The target is a small heat shock protein from Lactobacillaceae.

Target sequence: MRQQLFGHHLDDLLKPTKLLKRAHREAENVLNAHVGMKTDVVEHDDDYTVTAELPGFDKDAITVKYADEWLTIRAHRSQDDRNDDGRVLHRERMDADFTRKFHLTNVVREEIQAHYQAGLLTVTLPKTVADSEGKIEIQ

Starting binder: NEGLSPGEREEERSRERFRRAQREYELAILADLRDEAEDAVNANMRGIRRLRREFRDSPERLRQIAAFERYVLDLEAAFKRVHAQALAVVLQ

All structures and binding effects here are computed predictions, so experiments could show something different.

## Round 1: Gln85Ala

What happens when Gln85, in the binder's second helix, shrinks to alanine? Gln85Ala is predicted to be tolerated, with no real change. Both side chains touch target Leu31, so the glutamine amide seems dispensable. The template, meaning the best design so far and the basis for each replacement, remains the starting binder.

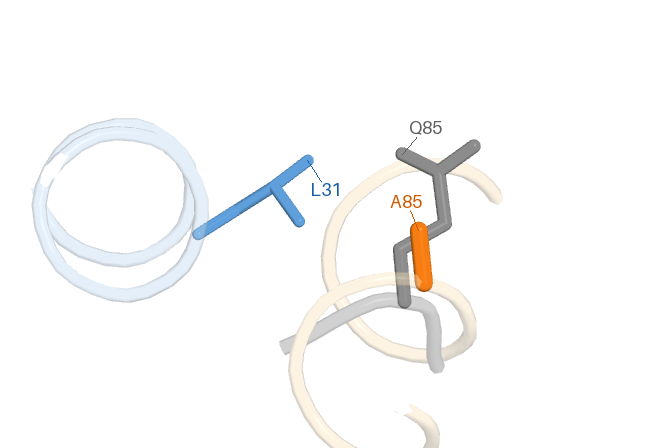
Gln85Ala beside target Leu31, with the old side chain in gray, the new one in orange and the target in blue. Here and below, any dashes link polar atoms that lie close in one sampled model; some don't hold up in repeat predictions, and the text doesn't count them.

## Round 2: Tyr25Ile

Can isoleucine stand in for Tyr25 in the binder's first helix? Tyr25Ile is predicted to be damaging and is dropped. Tyrosine lies against target Trp70 and Lys101, whereas isoleucine reaches only Trp70. Other contacts go too, including the hydrogen bond from binder Ser14 to target Glu43. The broad ring probably helps seat this helix on the target's strands.

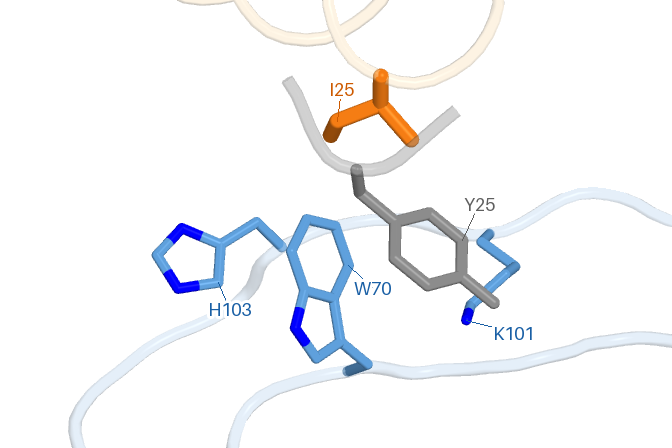
Tyr25Ile with target Trp70, Lys101 and His103.

## Round 3: Leu75Gln

How does a polar side chain fare at position 75 of the binder's second helix? The prediction for Leu75Gln is damaging, so leucine stays. Leucine meets target Leu20 and Lys21, but glutamine keeps only Leu20, and binder Tyr71 loses its hydrogen bond to that lysine. An amide likely suits this patch of hydrocarbon less well.

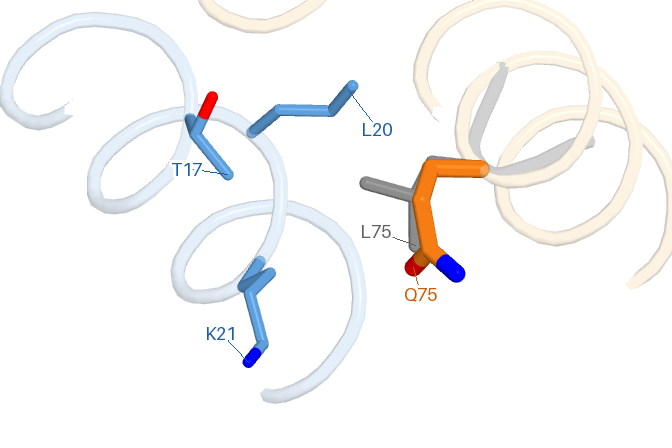
Leu75Gln with target Thr17, Leu20 and Lys21.

## Round 4: Leu30Val

What does shortening Leu30 in the binder's first helix do? Leu30Val is predicted to be advantageous and enters the template. Leucine rests against target Val30, which the new valine only grazes. Binder Glu26 gains a salt bridge to target Arg100 but fits less closely against target His34, and binder Ala86 loses touch with target Leu31. These contacts do not clearly explain the gain, since the same bridge appears with the damaging Tyr25Ile.

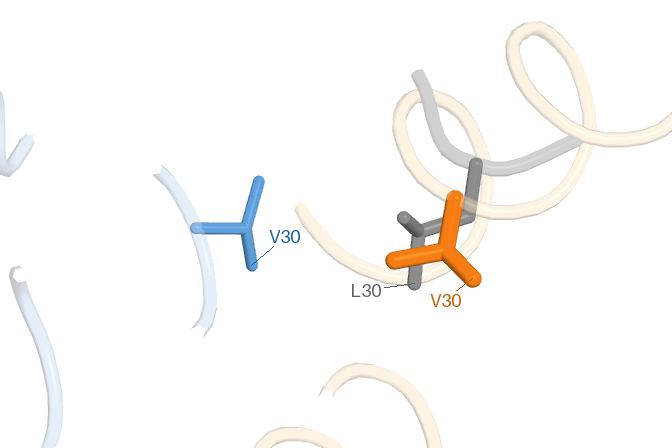
The binder's Leu30Val opposite the target's Val30.

## Round 5: Leu33Glu

What follows from placing a charge at position 33 of the binder's first helix? Leu33Glu is predicted to be severely damaging and is discarded. Leucine sits against target Glu26 and Ala27. With glutamate, the binder adopts a different pose, and the new side chain meets target Leu14 instead. Losing a hydrophobic contact while bringing a negative charge near target Glu26 plausibly upsets the original arrangement.

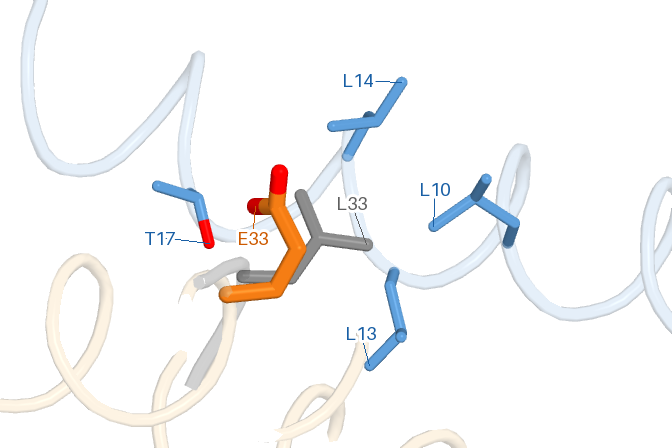
Leu33Glu, with the old binder laid onto the new pose, near target Leu10, Leu13, Leu14 and Thr17.

## Round 6: Gln22Glu

Is glutamate interchangeable with the similarly shaped Gln22 in the binder's first helix? Gln22Glu comes out as severely damaging in the prediction, and the template stands. Glutamine hydrogen-bonds to the backbone of target Lys101 and His103 and leans on Phe102, while glutamate finds no stable contact. An amide can both donate and accept hydrogen bonds, but a carboxylate only accepts, which probably breaks the pairing with this strand.

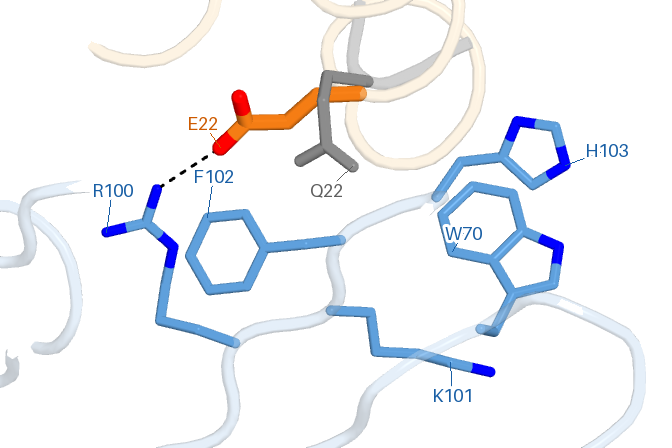
Gln22Glu with target Trp70 and the stretch from Arg100 to His103.

## Round 7: Arg61Ala

Does the binder's second helix need the long side chain of Arg61? Arg61Ala is predicted to be tolerated, though it brings no gain and is not kept. Arginine only brushes target Leu5 and Phe6, while alanine settles against Phe6. Binder Leu51 loses contact with target Leu13, and binder Tyr71 its hydrogen bond to target Lys21, at no evident net cost.

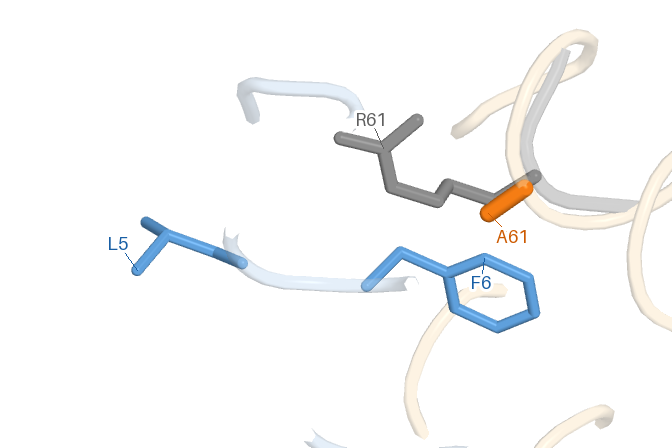
Arg61Ala with target Leu5 and Phe6.

## Round 8: Leu75Ile

Does side-chain branching matter at binder position 75? The predicted effect of Leu75Ile is neutral, and the template keeps leucine. Isoleucine preserves the contacts with target Leu20 and Lys21, while binder Ala78 and Phe79 pick up target His24 and Ala27, respectively. Set beside Leu75Gln, this suggests that hydrophobic character matters more here than exact shape.

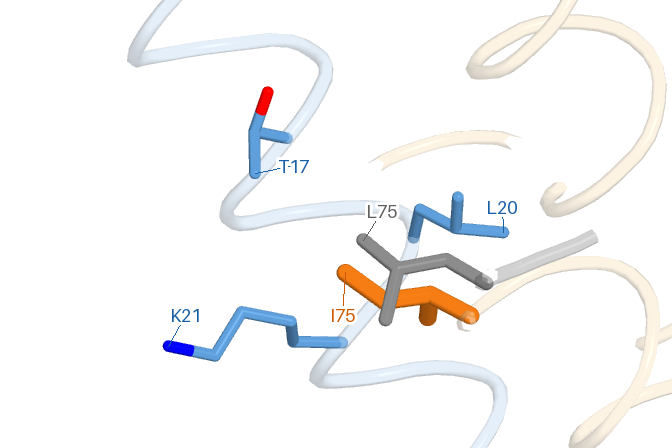
Leu75Ile with target Thr17, Leu20 and Lys21.

## Round 9: Val82Ile

What comes of enlarging Val82 in the binder's second helix? Val82Ile is predicted to be tolerated, leaving the template as it is. Valine already nestles among target His24, Ala27 and Glu28, and isoleucine also reaches Leu31. There appears to be room for the added carbon, but little reward for it.

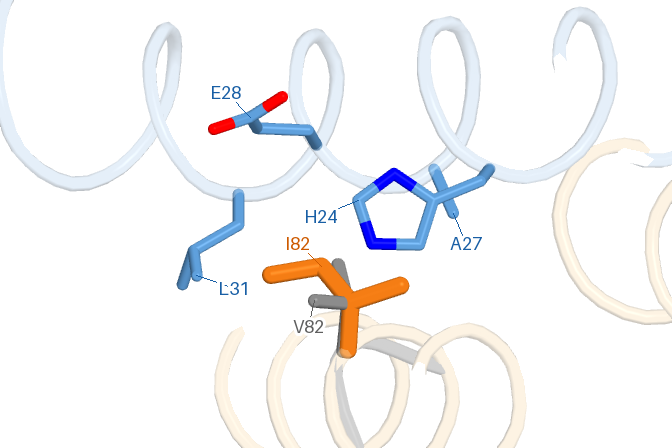
Val82Ile with target His24, Ala27, Glu28 and Leu31.

## Round 10: Val72Lys

How does lysine do in place of Val72 in the binder's second helix? Val72Lys makes no appreciable predicted difference and is not adopted. Valine hardly reaches target Thr17 and Leu20, whereas lysine lies against Thr17 and hydrogen-bonds to it. Binder Asn44 loses its own bond to that threonine, so the change may amount to a swap of partners.

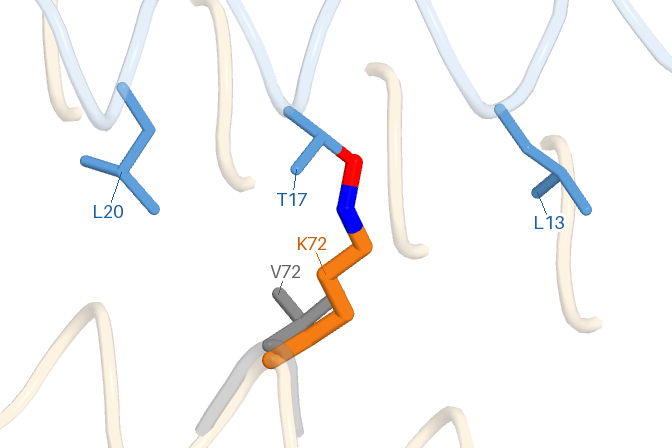
Val72Lys with target Leu13, Thr17 and Leu20.

## Round 11: Phe18His

Can a different ring serve at Phe18 in the binder's first helix? Phe18His is predicted to be damaging, so phenylalanine remains. It spans target Val41, Phe102, His103 and Leu104, of which histidine retains only His103 and Leu104. Binder Ser14 also loses its hydrogen bond to target Glu43. The smaller, more polar ring seems a poorer match for this largely hydrophobic site.

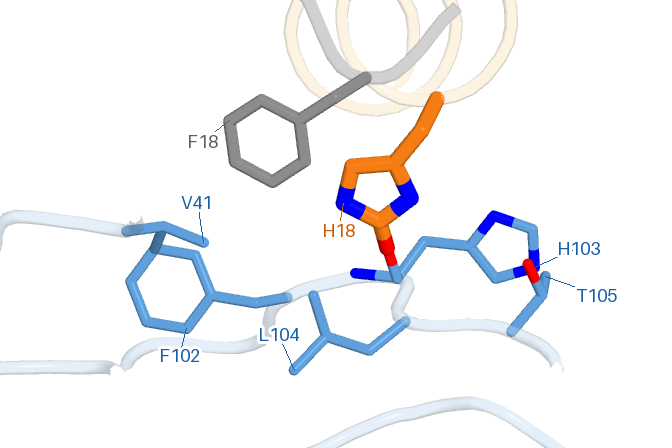
Phe18His with target Val41 and the stretch from Phe102 to Thr105.

## Round 12: Glu26Tyr

What if Glu26 in the binder's first helix becomes aromatic? The prediction for Glu26Tyr is advantageous, and it joins Leu30Val in the template. Glutamate makes a hydrogen bond to target His34 and a salt bridge to target Arg100. Tyrosine instead rests against His34 and hydrogen-bonds to the backbone of target Lys101. This fit between a target helix and strand apparently outweighs losing both the salt bridge and binder Tyr71's bond to target Lys21.

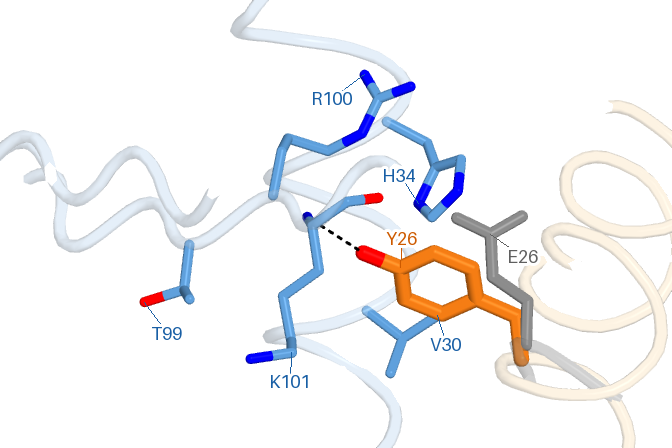
Glu26Tyr with target Val30, His34, Thr99, Arg100 and Lys101.

## Round 13: Asn44Met

Can methionine take over from Asn44 in the binder's first helix? Asn44Met is predicted to be tolerated, without displacing the template. Asparagine touches target Pro16 and hydrogen-bonds to Thr17. Methionine gives up that bond but lies along both residues and target Leu20. The wider nonpolar contact may offset the lost bond, although contacts shift elsewhere too.

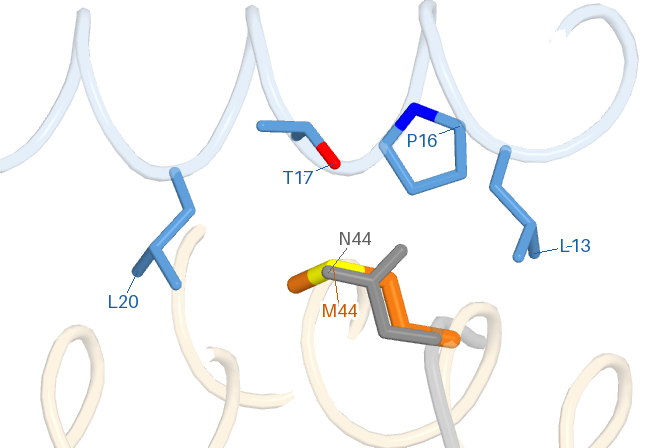
Asn44Met with target Leu13, Pro16, Thr17 and Leu20.

## Round 14: Gln85Glu

How does binder position 85 respond to a negative charge? Gln85Glu is neutral in the prediction and is not carried forward. Glutamate touches target Leu31 as glutamine does, and binder Tyr71 regains its hydrogen bond to target Lys21. The same replacement is very costly at binder position 22, probably because the amide there pairs with the target's backbone.

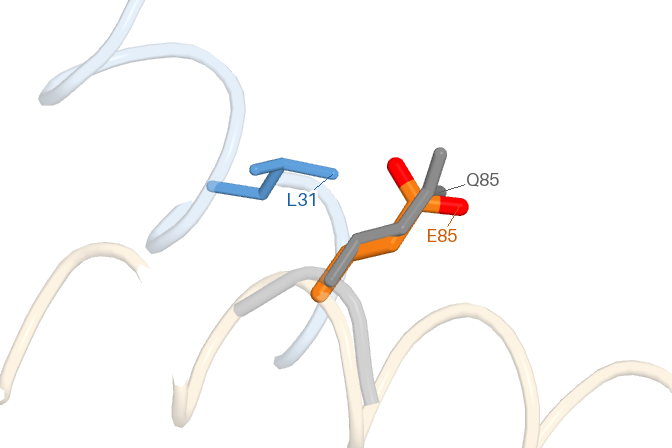
Gln85Glu beside target Leu31.

## Round 15: Glu54Leu

What does a hydrophobic residue do at Glu54, late in the binder's first helix? Glu54Leu is predicted to be tolerated, and the template is unchanged. Glutamate only skims target His9, while leucine makes fuller contact. The bond from binder Tyr71 to target Lys21 also returns, yet these additions bring no clear benefit.

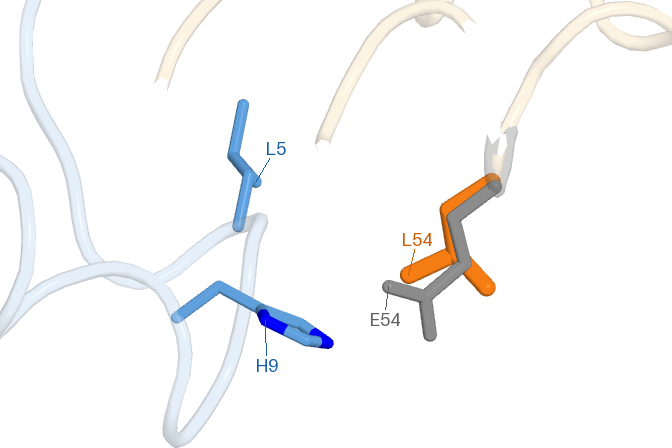
Glu54Leu with target Leu5 and His9.

## Round 16: Glu54Arg

What about reversing the charge at the same position? With Glu54Arg, predicted binding stays about level, so glutamate is retained. Arginine turns the faint contact with target His9 into a close one and adds a hydrogen bond to it. Acidic, hydrophobic and basic side chains all fare alike here, suggesting that this position contributes little.

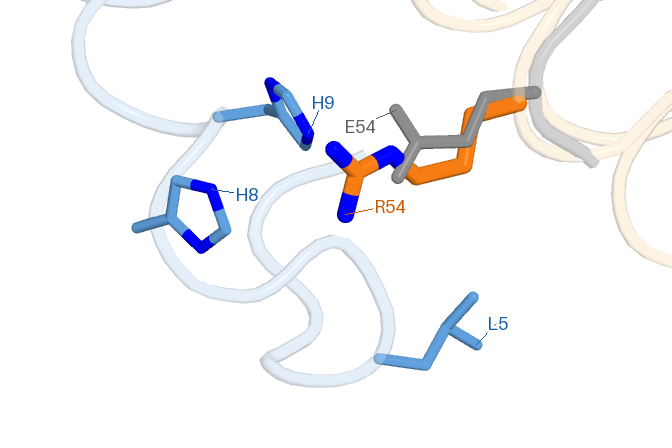
Glu54Arg with target Leu5, His8 and His9.

## Round 17: Phe18Glu

How does an acidic side chain fare at binder position 18? Phe18Glu is predicted to be severely damaging and is rejected. Glutamate keeps contact with target His103 but loses Val41, Phe102 and Leu104. Hydrogen bonds also vanish between binder Ser14 and target Glu43, and between binder Gln22 and the backbone of target His103. The decline from phenylalanine through histidine to glutamate fits a site that prefers a large nonpolar group.

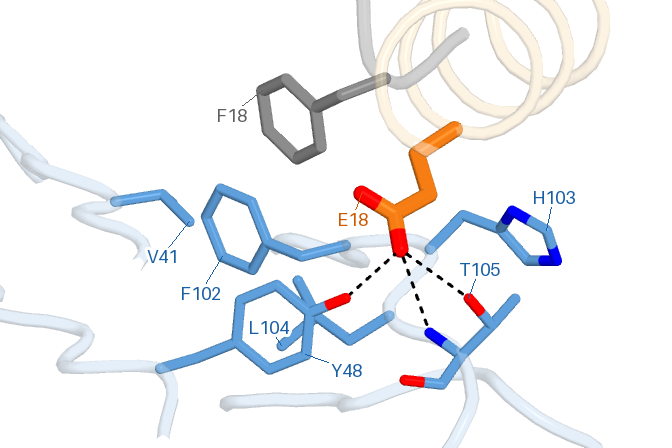
Phe18Glu with target Val41, Tyr48 and the stretch from Phe102 to Thr105.

## Round 18: Gly47Arg

Is there space for a long side chain at Gly47 in the binder's first helix? Gly47Arg is predicted to be tolerated, but is no improvement and is left out. Glycine scarcely meets target Leu13, while arginine extends along Asp12 and Leu13. It forms no salt bridge with the aspartate, and the added contact seems to count for little.

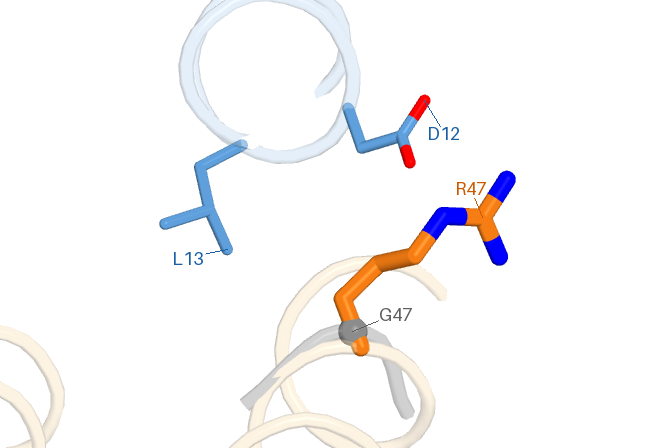
Gly47Arg with target Asp12 and Leu13.

## What the target wants

The best design overall is Leu30Val/Glu26Tyr. It is predicted to bind far better than the starting binder, and its interface is modelled with confidence.

Final binder: NEGLSPGEREEERSRERFRRAQREYYLAIVADLRDEAEDAVNANMRGIRRLRREFRDSPERLRQIAAFERYVLDLEAAFKRVHAQALAVVLQ

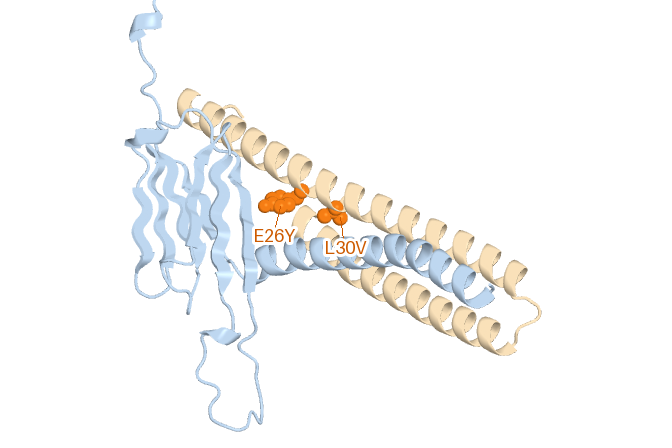
The final complex, with the target in pale blue, the binder in pale orange and the Leu30Val/Glu26Tyr side chains as orange spheres.

The predictions favor a binder whose first helix grips the target's strands. That calls for a large hydrophobic ring at binder position 18, facing target Val41, Phe102 and Leu104, and glutamine at 22 to pair with the backbone of target Lys101 and His103. Tyrosine is favored at binder position 25, over target Trp70 and Lys101, and at 26, where it links target His34 to the Lys101 backbone.

Along the target's helical region, the predictions favor valine over leucine at binder position 30, leucine at 33, and leucine or isoleucine at 75. Binder positions 44, 47, 54, 61, 72, 82 and 85 accept the replacements tried, but extra contacts there bring no predicted gain. The choices most to avoid are glutamate at binder positions 18, 22 and 33, followed by histidine at 18, isoleucine at 25 and glutamine at 75.